# Side-chain swaps in a minibinder against a bacterial NTF2 family protein

The binder covered a surface formed by a helix, nearby strands and loops of a bacterial nuclear transport factor 2 (NTF2) family protein. Nonpolar and aromatic side chains lay there among charged and polar ones.

Target sequence: MKKIITILFLANLSLSGFSQSIQNYKIKTTSNAEDRTMMLDILRANLYQEFEQELVFVVNHLKVGNNYAWFEGEAQRKDRQEIILPNYDYDCCHVEALFKKINGKWYLVKSGAFSTDVWWDGIWEDHEDAPRAIFN

Starting minibinder, 78 residues: SEEERERRYLMKIYFYILINAMFLAAEDGKSEEEIAAIGREKAVKMREKGLSEDQIAEVIQAAVSYLNSDSAEDPFDN

This is the structural model for those sequences.
Amino acid sequence: MKKIITILFLANLSLSGFSQSIQNYKIKTTSNAEDRTMMLDILRANLYQEFEQELVFVVNHLKVGNNYAWFEGEAQRKDRQEIILPNYDYDCCHVEALFKKINGKWYLVKSGAFSTDVWWDGIWEDHEDAPRAIFN
Amino acid sequence: SEEERERRYLMKIYFYILINAMFLAAEDGKSEEEIAAIGREKAVKMREKGLSEDQIAEVIQAAVSYLNSDSAEDPFDN
Repeated sequence: MKKIITILFLANLSLSGFSQSIQNYKIKTTSNAEDRTMMLDILRANLYQEFEQELVFVVNHLKVGNNYAWFEGEAQRKDRQEIILPNYDYDCCHVEALFKKINGKWYLVKSGAFSTDVWWDGIWEDHEDAPRAIFN
Repeated sequence: SEEERERRYLMKIYFYILINAMFLAAEDGKSEEEIAAIGREKAVKMREKGLSEDQIAEVIQAAVSYLNSDSAEDPFDN
């Protein structure tokens, strides 16, 4: 009786006991530098596609959990000039992005730059396996 | 030279653009032909930016190789 109960308990613990840790990548450290840099490089490249300008970021928020990352920051041109926007339907300079890590590689799932609205509101509803805490 | 640095930078930029666009297309269930079309679309853009046909082929081949490998190394780093 005890032996059977112990086996069932261990099996249940294995199936139900997952806990998600949240890492804060806002400040660059030796341990996060490779992942942090890759995500920012991917984001820079994707923004280059639309704006054709070399950007750097002030990182206001970058949290990682369950192989997802949420970024909030402000873009600046590397040459310190004003960012050139295509038209006045853009509002400088906030940037937001959701990343996913698959097989050790980061990918940009969704991003928005210089938006006049909160395009990311409710994004967590479309990505339920992303811990809500990465957005806070 | 500045021209060589700019071409190297563009190769790195388009490598990241391609791996991301092709990955998302694959996740969305796009066919191999549809994913290859992403490569051709970005090749037009790379050509407009002054990359040679050899450089464009190198970027596309690197992107496909990256997506099919276990390695996370950036082949255009530095």

All structures and binding outcomes described here were computed, and none was measured.

Initially, binder helix 1 lay against the target helix from Asp41 to Gln49 and reached the strand residues Ile102, Tyr107 and Leu108. Helix 2 met target Gln49 and Glu52, while helix 3 and the following loop held target Lys105. Each trial altered the best design so far, called the incumbent.

## Trial 1: V44E

After V44E, the predicted affinity was about the same, and the starting design remained the incumbent. Neither valine nor glutamate at this helix 2 position touched the target consistently, so the added charge had no evident partner there.

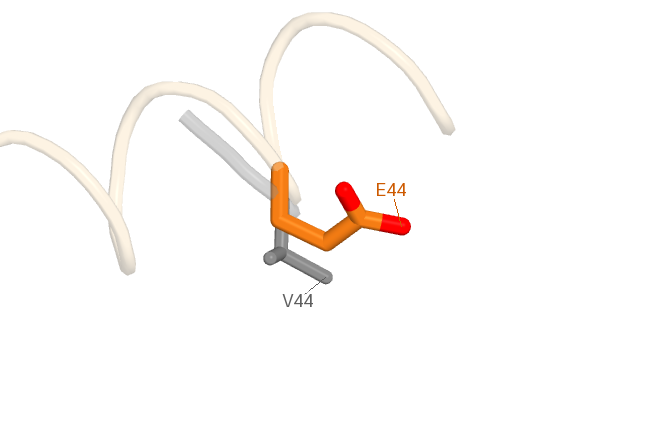
V44E is shown with the old side chain gray and the new one orange; target residues, blue in close-ups, are too distant to appear. Here and below, any dashes link polar atoms that lie close in one sampled model; only those that persist from model to model count as bonds in the text.

## Trial 2: F23H

F23H made little difference to modelled binding and was set aside. In helix 1, Phe23 had rested against target Ile102 and Tyr107, whereas histidine met only Tyr107. A smaller, more polar aromatic ring apparently sufficed.

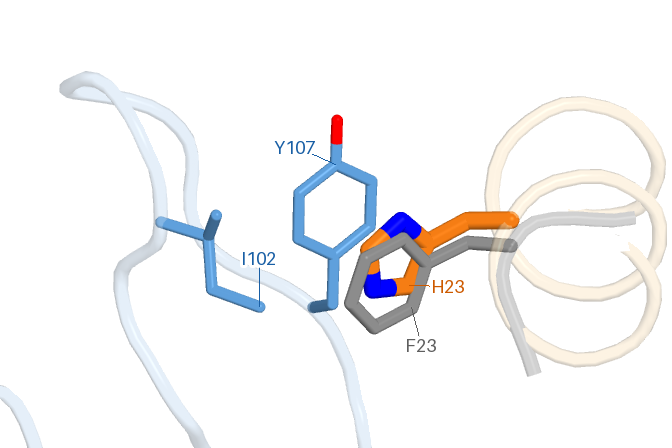
F23H is shown with target Ile102 and Tyr107.

## Trial 3: Y66Q and L67W

The computed change in binding for Y66Q with L67W, both in helix 3, was negligible, and neither was kept. Binder Gln66 still leaned on target Lys105 and hydrogen-bonded to Tyr107, but binder positions 66 and 69 lost their backbone hydrogen bonds to Lys105. Trp67 gave up leucine's contact with target Tyr107, while binder Phe23 and Leu24 reached target Val109. Gains and losses may have cancelled.

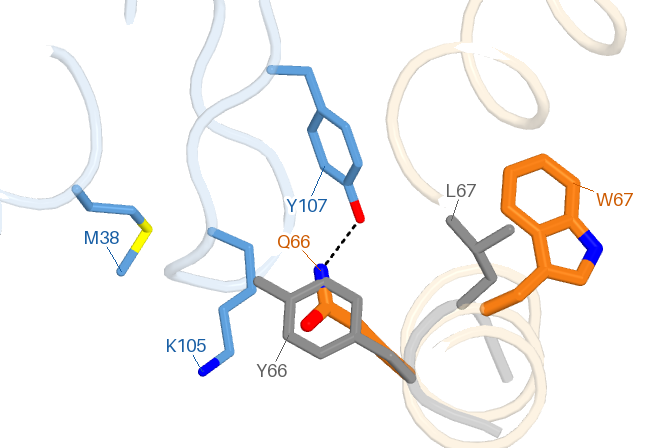
Y66Q and L67W are shown with target Met38, Lys105 and Tyr107.

## Trial 4: A72T

Set against the incumbent, the A72T variant was predicted to bind better and replaced it. In the loop after helix 3, Ala72 had only grazed target Met38, Gly104 and Lys105. Threonine, which adds a hydroxyl, hydrogen-bonded to target Glu34. That bond plausibly outweighed any repulsion as binder Asp74 approached target Asp41.

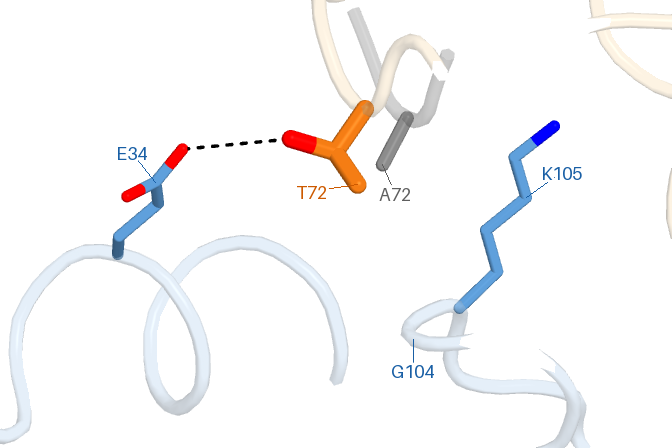
A72T is shown with target Glu34, Gly104 and Lys105.

## Trial 5: Y16N

Y16N was predicted to enhance affinity over the incumbent and was carried forward. Asparagine in helix 1 kept tyrosine's contacts with target Asp41 and Ile42, and binder Asn20, one turn along, now reached Ile42 too. The smaller side chain may have let the helices fit together more comfortably.

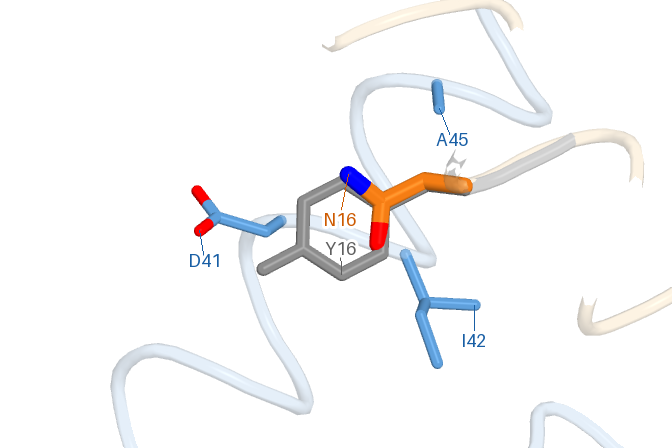
Y16N is shown with target Asp41, Ile42 and Ala45, with the old binder laid onto the new pose.

## Trial 6: K42N

After K42N, the expected affinity was essentially unchanged, so lysine stayed. The shorter asparagine lost the hydrogen bond from helix 2 to target Gln49. That bond seemingly contributed little, as is common where water offers alternative partners.

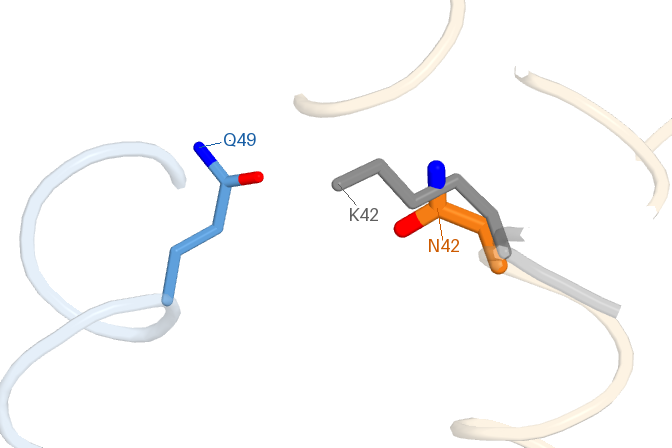
K42N is shown with target Gln49.

## Trial 7: F23L and Y66G

Together, F23L and Y66G made modelled binding far worse and were rejected. Binder Leu23 met target Lys105 instead of Ile102 and Tyr107, and Gly66 kept only its backbone hydrogen bond to Lys105. The binder shifted: its Asn20 and Leu24 reached target Tyr107 and its Glu27 reached Ile102, but its Asn16 left Ile42 and its Leu67 left Tyr107. Losing both rings probably unseated this region, and glycine may have loosened helix 3, but neither swap was tested alone.

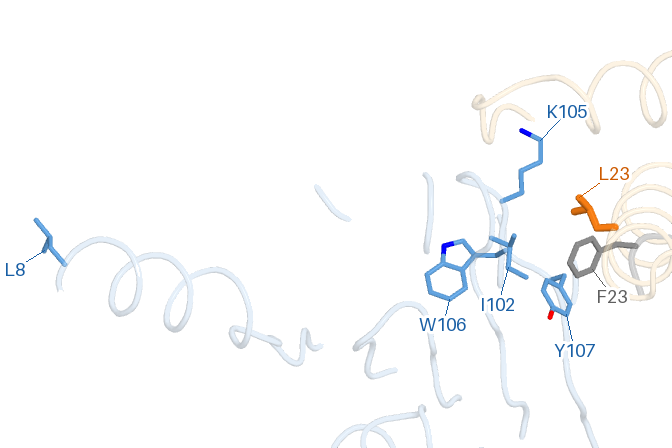
F23L is shown with target Leu8, Ile102, Lys105, Trp106 and Tyr107.

## Trial 8: V64I

For V64I, no appreciable change in binding was computed, and the incumbent stood. Neither side chain made a lasting target contact from helix 3. Elsewhere, binder Arg5 approached the likewise positive target Lys78 without evident cost.

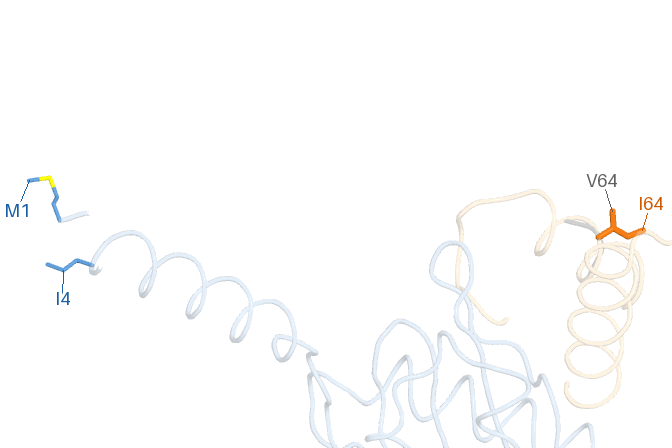
V64I is shown with target Met1 and Ile4.

## Trial 9: I19L

Compared with the incumbent, the I19L variant was judged worse in predicted binding and was dropped. Ile19 in helix 1 had only brushed target Ile42 and Tyr107. Leucine settled against Tyr107, but binder Asn16 lost contact with target Asp41. Moving the side chain's branch point may have improved one fit at its neighbour's expense.

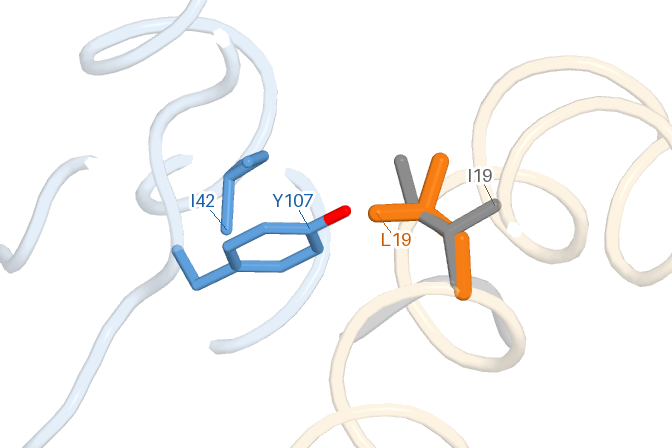
I19L is shown with target Ile42 and Tyr107.

## Trial 10: K49Y

K49Y was predicted to preserve the incumbent's affinity and was not adopted. Lys49 in helix 2 had formed a salt bridge with target Glu52. Tyrosine instead hydrogen-bonded to Glu52 and lay against both it and target Tyr48, apparently an even exchange.

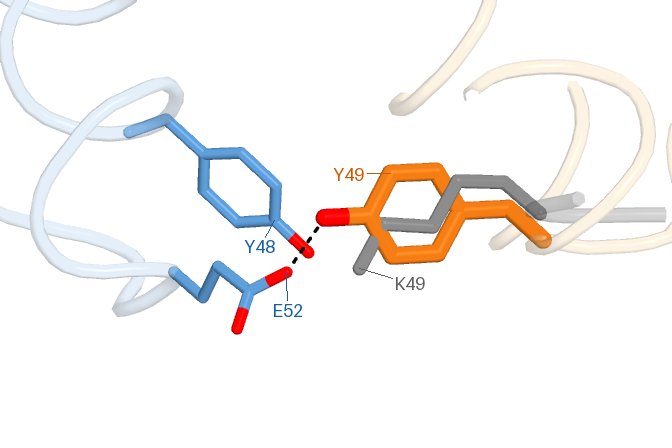
K49Y is shown with target Tyr48 and Glu52.

## Trial 11: M11K

After M11K, the computed affinity stayed about level, and methionine was retained. Although position 11 belonged to helix 1, the main contact helix, neither residue engaged the target steadily, which probably explained the tolerance.

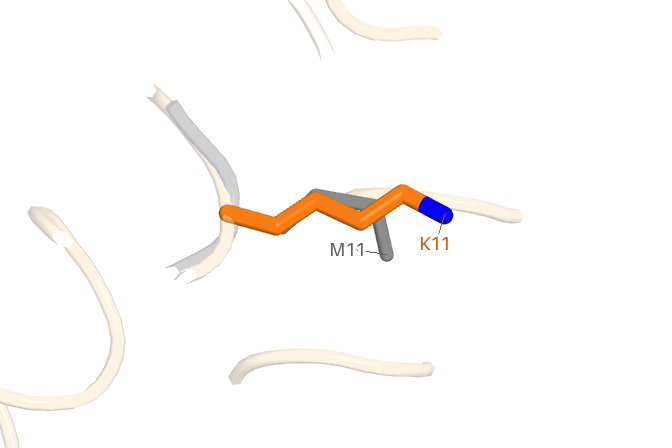
M11K is shown with no target residue near enough to draw.

## Trial 12: N16Y and Q61T

N16Y with Q61T weakened predicted binding, and the incumbent was kept. The restored tyrosine touched target Asp41, Ile42 and Ala45, but binder Asn20 lost target Ile42 and binder Thr72 lost target Met38. Position 61 in helix 3 had no stable target contact either way. Since trial 5 had isolated the reverse swap, the bulky tyrosine was the likelier cause.

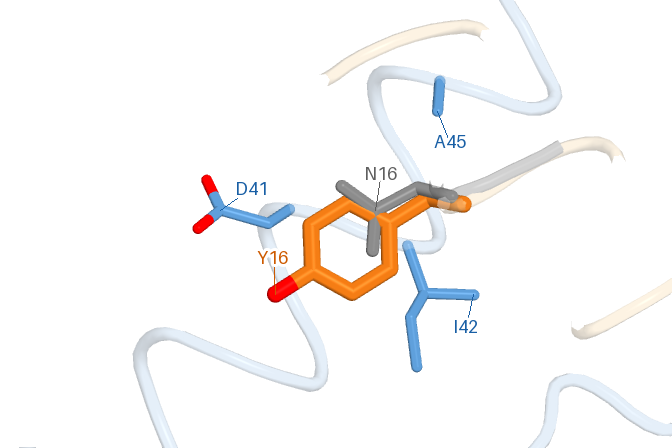
N16Y is shown with target Asp41, Ile42 and Ala45.

## Trial 13: E6R and A21E

The computed change for E6R with A21E was an increase in binding, and both helix 1 swaps entered the incumbent. Binder Glu21 hydrogen-bonded to target Gln49, whose amide suits a carboxylate partner, where alanine had made no regular contact. Position 6 did not engage the target before or after, but neighbouring Arg5 gained a salt bridge with target Glu54 while nearing the positive Lys78. Binder Asn20 also reached target Tyr107. The credit could not be divided between the swaps.

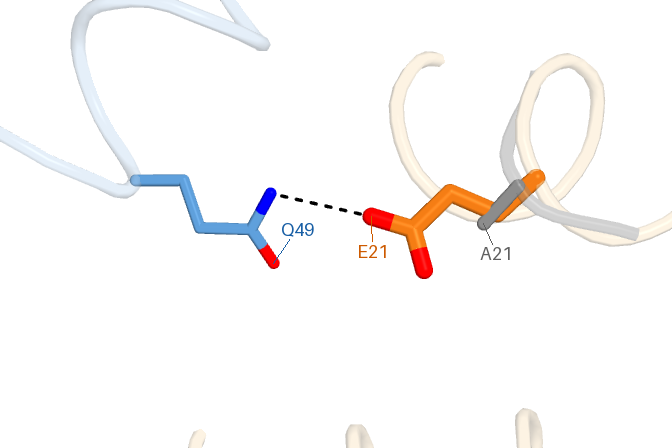
A21E is shown with target Gln49.

## Trial 14: E27D

The E27D variant was judged about equal to the incumbent in modelled binding and was not kept. Glu27 in helix 1 had merely skimmed target Ile102, so the shorter aspartate presumably sacrificed little by losing touch.

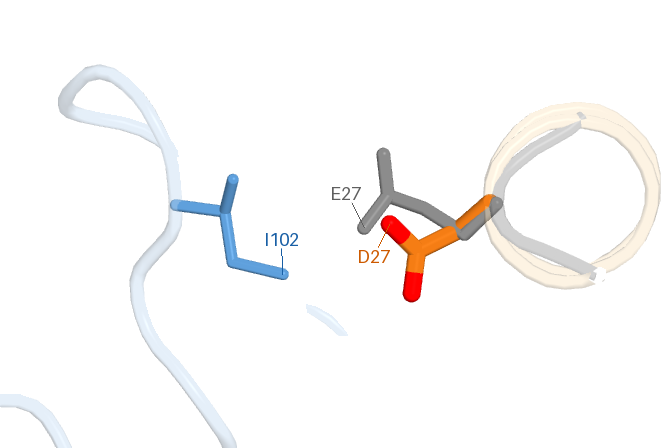
E27D is shown with target Ile102.

## Trial 15: K49H

Relative to the incumbent, K49H was expected to maintain affinity, and lysine again remained. Lys49 by now touched target Tyr48 besides pairing with Glu52. Histidine simply rested against Glu52, and binder Asn20 lost target Tyr107. The contacts did not explain why these losses mattered so little.

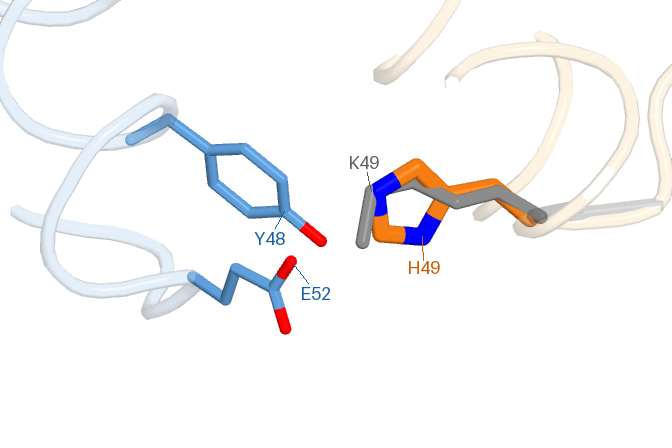
K49H is shown with target Tyr48 and Glu52.

## Trial 16: N20Y and T72R

After N20Y and T72R, the predicted affinity was far lower, and both were discarded. In helix 1, Asn20 had touched target Ile42, Tyr107 and Leu108 and hydrogen-bonded to the Leu108 backbone. Tyrosine touched target Asn46 and Leu108 without that bond.

Binder Arg72 exchanged the hydrogen bond to target Glu34 for a salt bridge with Asp35 and a bond to the Gly104 backbone. It lay against target Met38, Gly104 and Lys105, but near the positive Lys101. Binder Arg5 also lost target Glu54, and binder Asn16 lost Asp41. Displacing a well-fitted amide, adding charge repulsion, or both could have caused the decline.

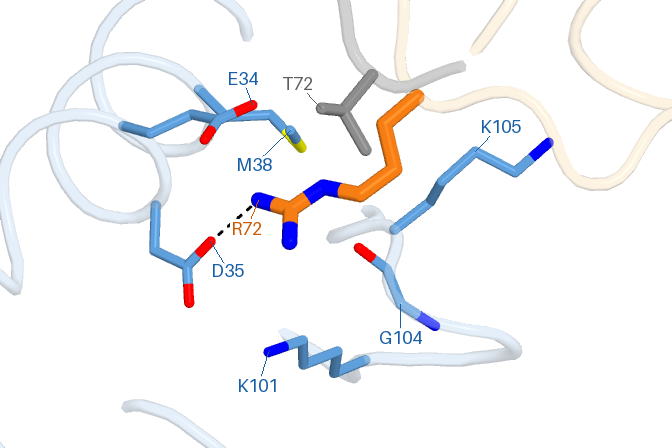
T72R is shown with target Glu34, Asp35, Met38, Lys101, Gly104 and Lys105.

## The final design and the target's preferences

The best design was the incumbent from trial 13, carrying E6R, Y16N, A21E and A72T. It was predicted to bind far better than the start, and its interface was modelled with confidence.

Final sequence: SEEERRRRYLMKIYFNILINEMFLAAEDGKSEEEIAAIGREKAVKMREKGLSEDQIAEVIQAAVSYLNSDSTEDPFDN

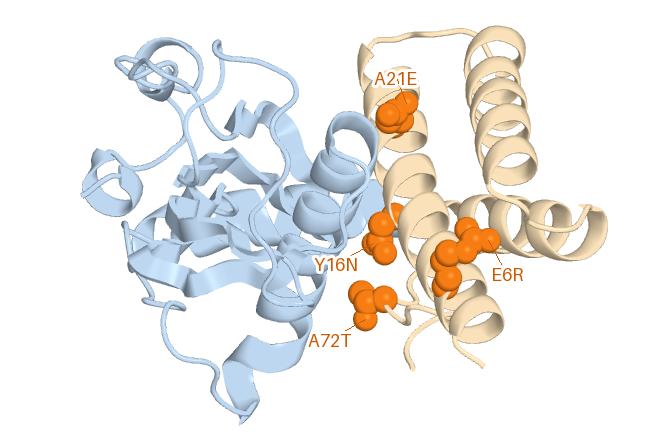
The final complex is shown with the target pale blue, the binder pale orange and the side chains that differ from the start as orange spheres.

The predictions favored an interface carried by binder helix 1. Its Tyr9, Leu10, Ile13 and Ile17 supplied nonpolar surface around target Ala45 and Tyr48, and its Lys12 paired with target Asp41, although none of these was varied. Further along, the favored binder had a compact asparagine at 16, isoleucine at 19, an asparagine at 20 bonded to the target backbone, and an aromatic ring at 23.

Around this core, the predictions favored threonine at 72 for target Glu34, and glutamate at 21 for target Gln49, the latter tested only alongside Arg6. Binder positions 11, 27, 42, 44, 49 and 64 tolerated the swaps tried. The choices to avoid were tyrosine at 16, leucine at 19, and especially the pairs F23L with Y66G and N20Y with T72R. Each of those variants made new contacts while disturbing existing ones, suggesting that this target rewarded a well-seated helix more than added contact at any one position.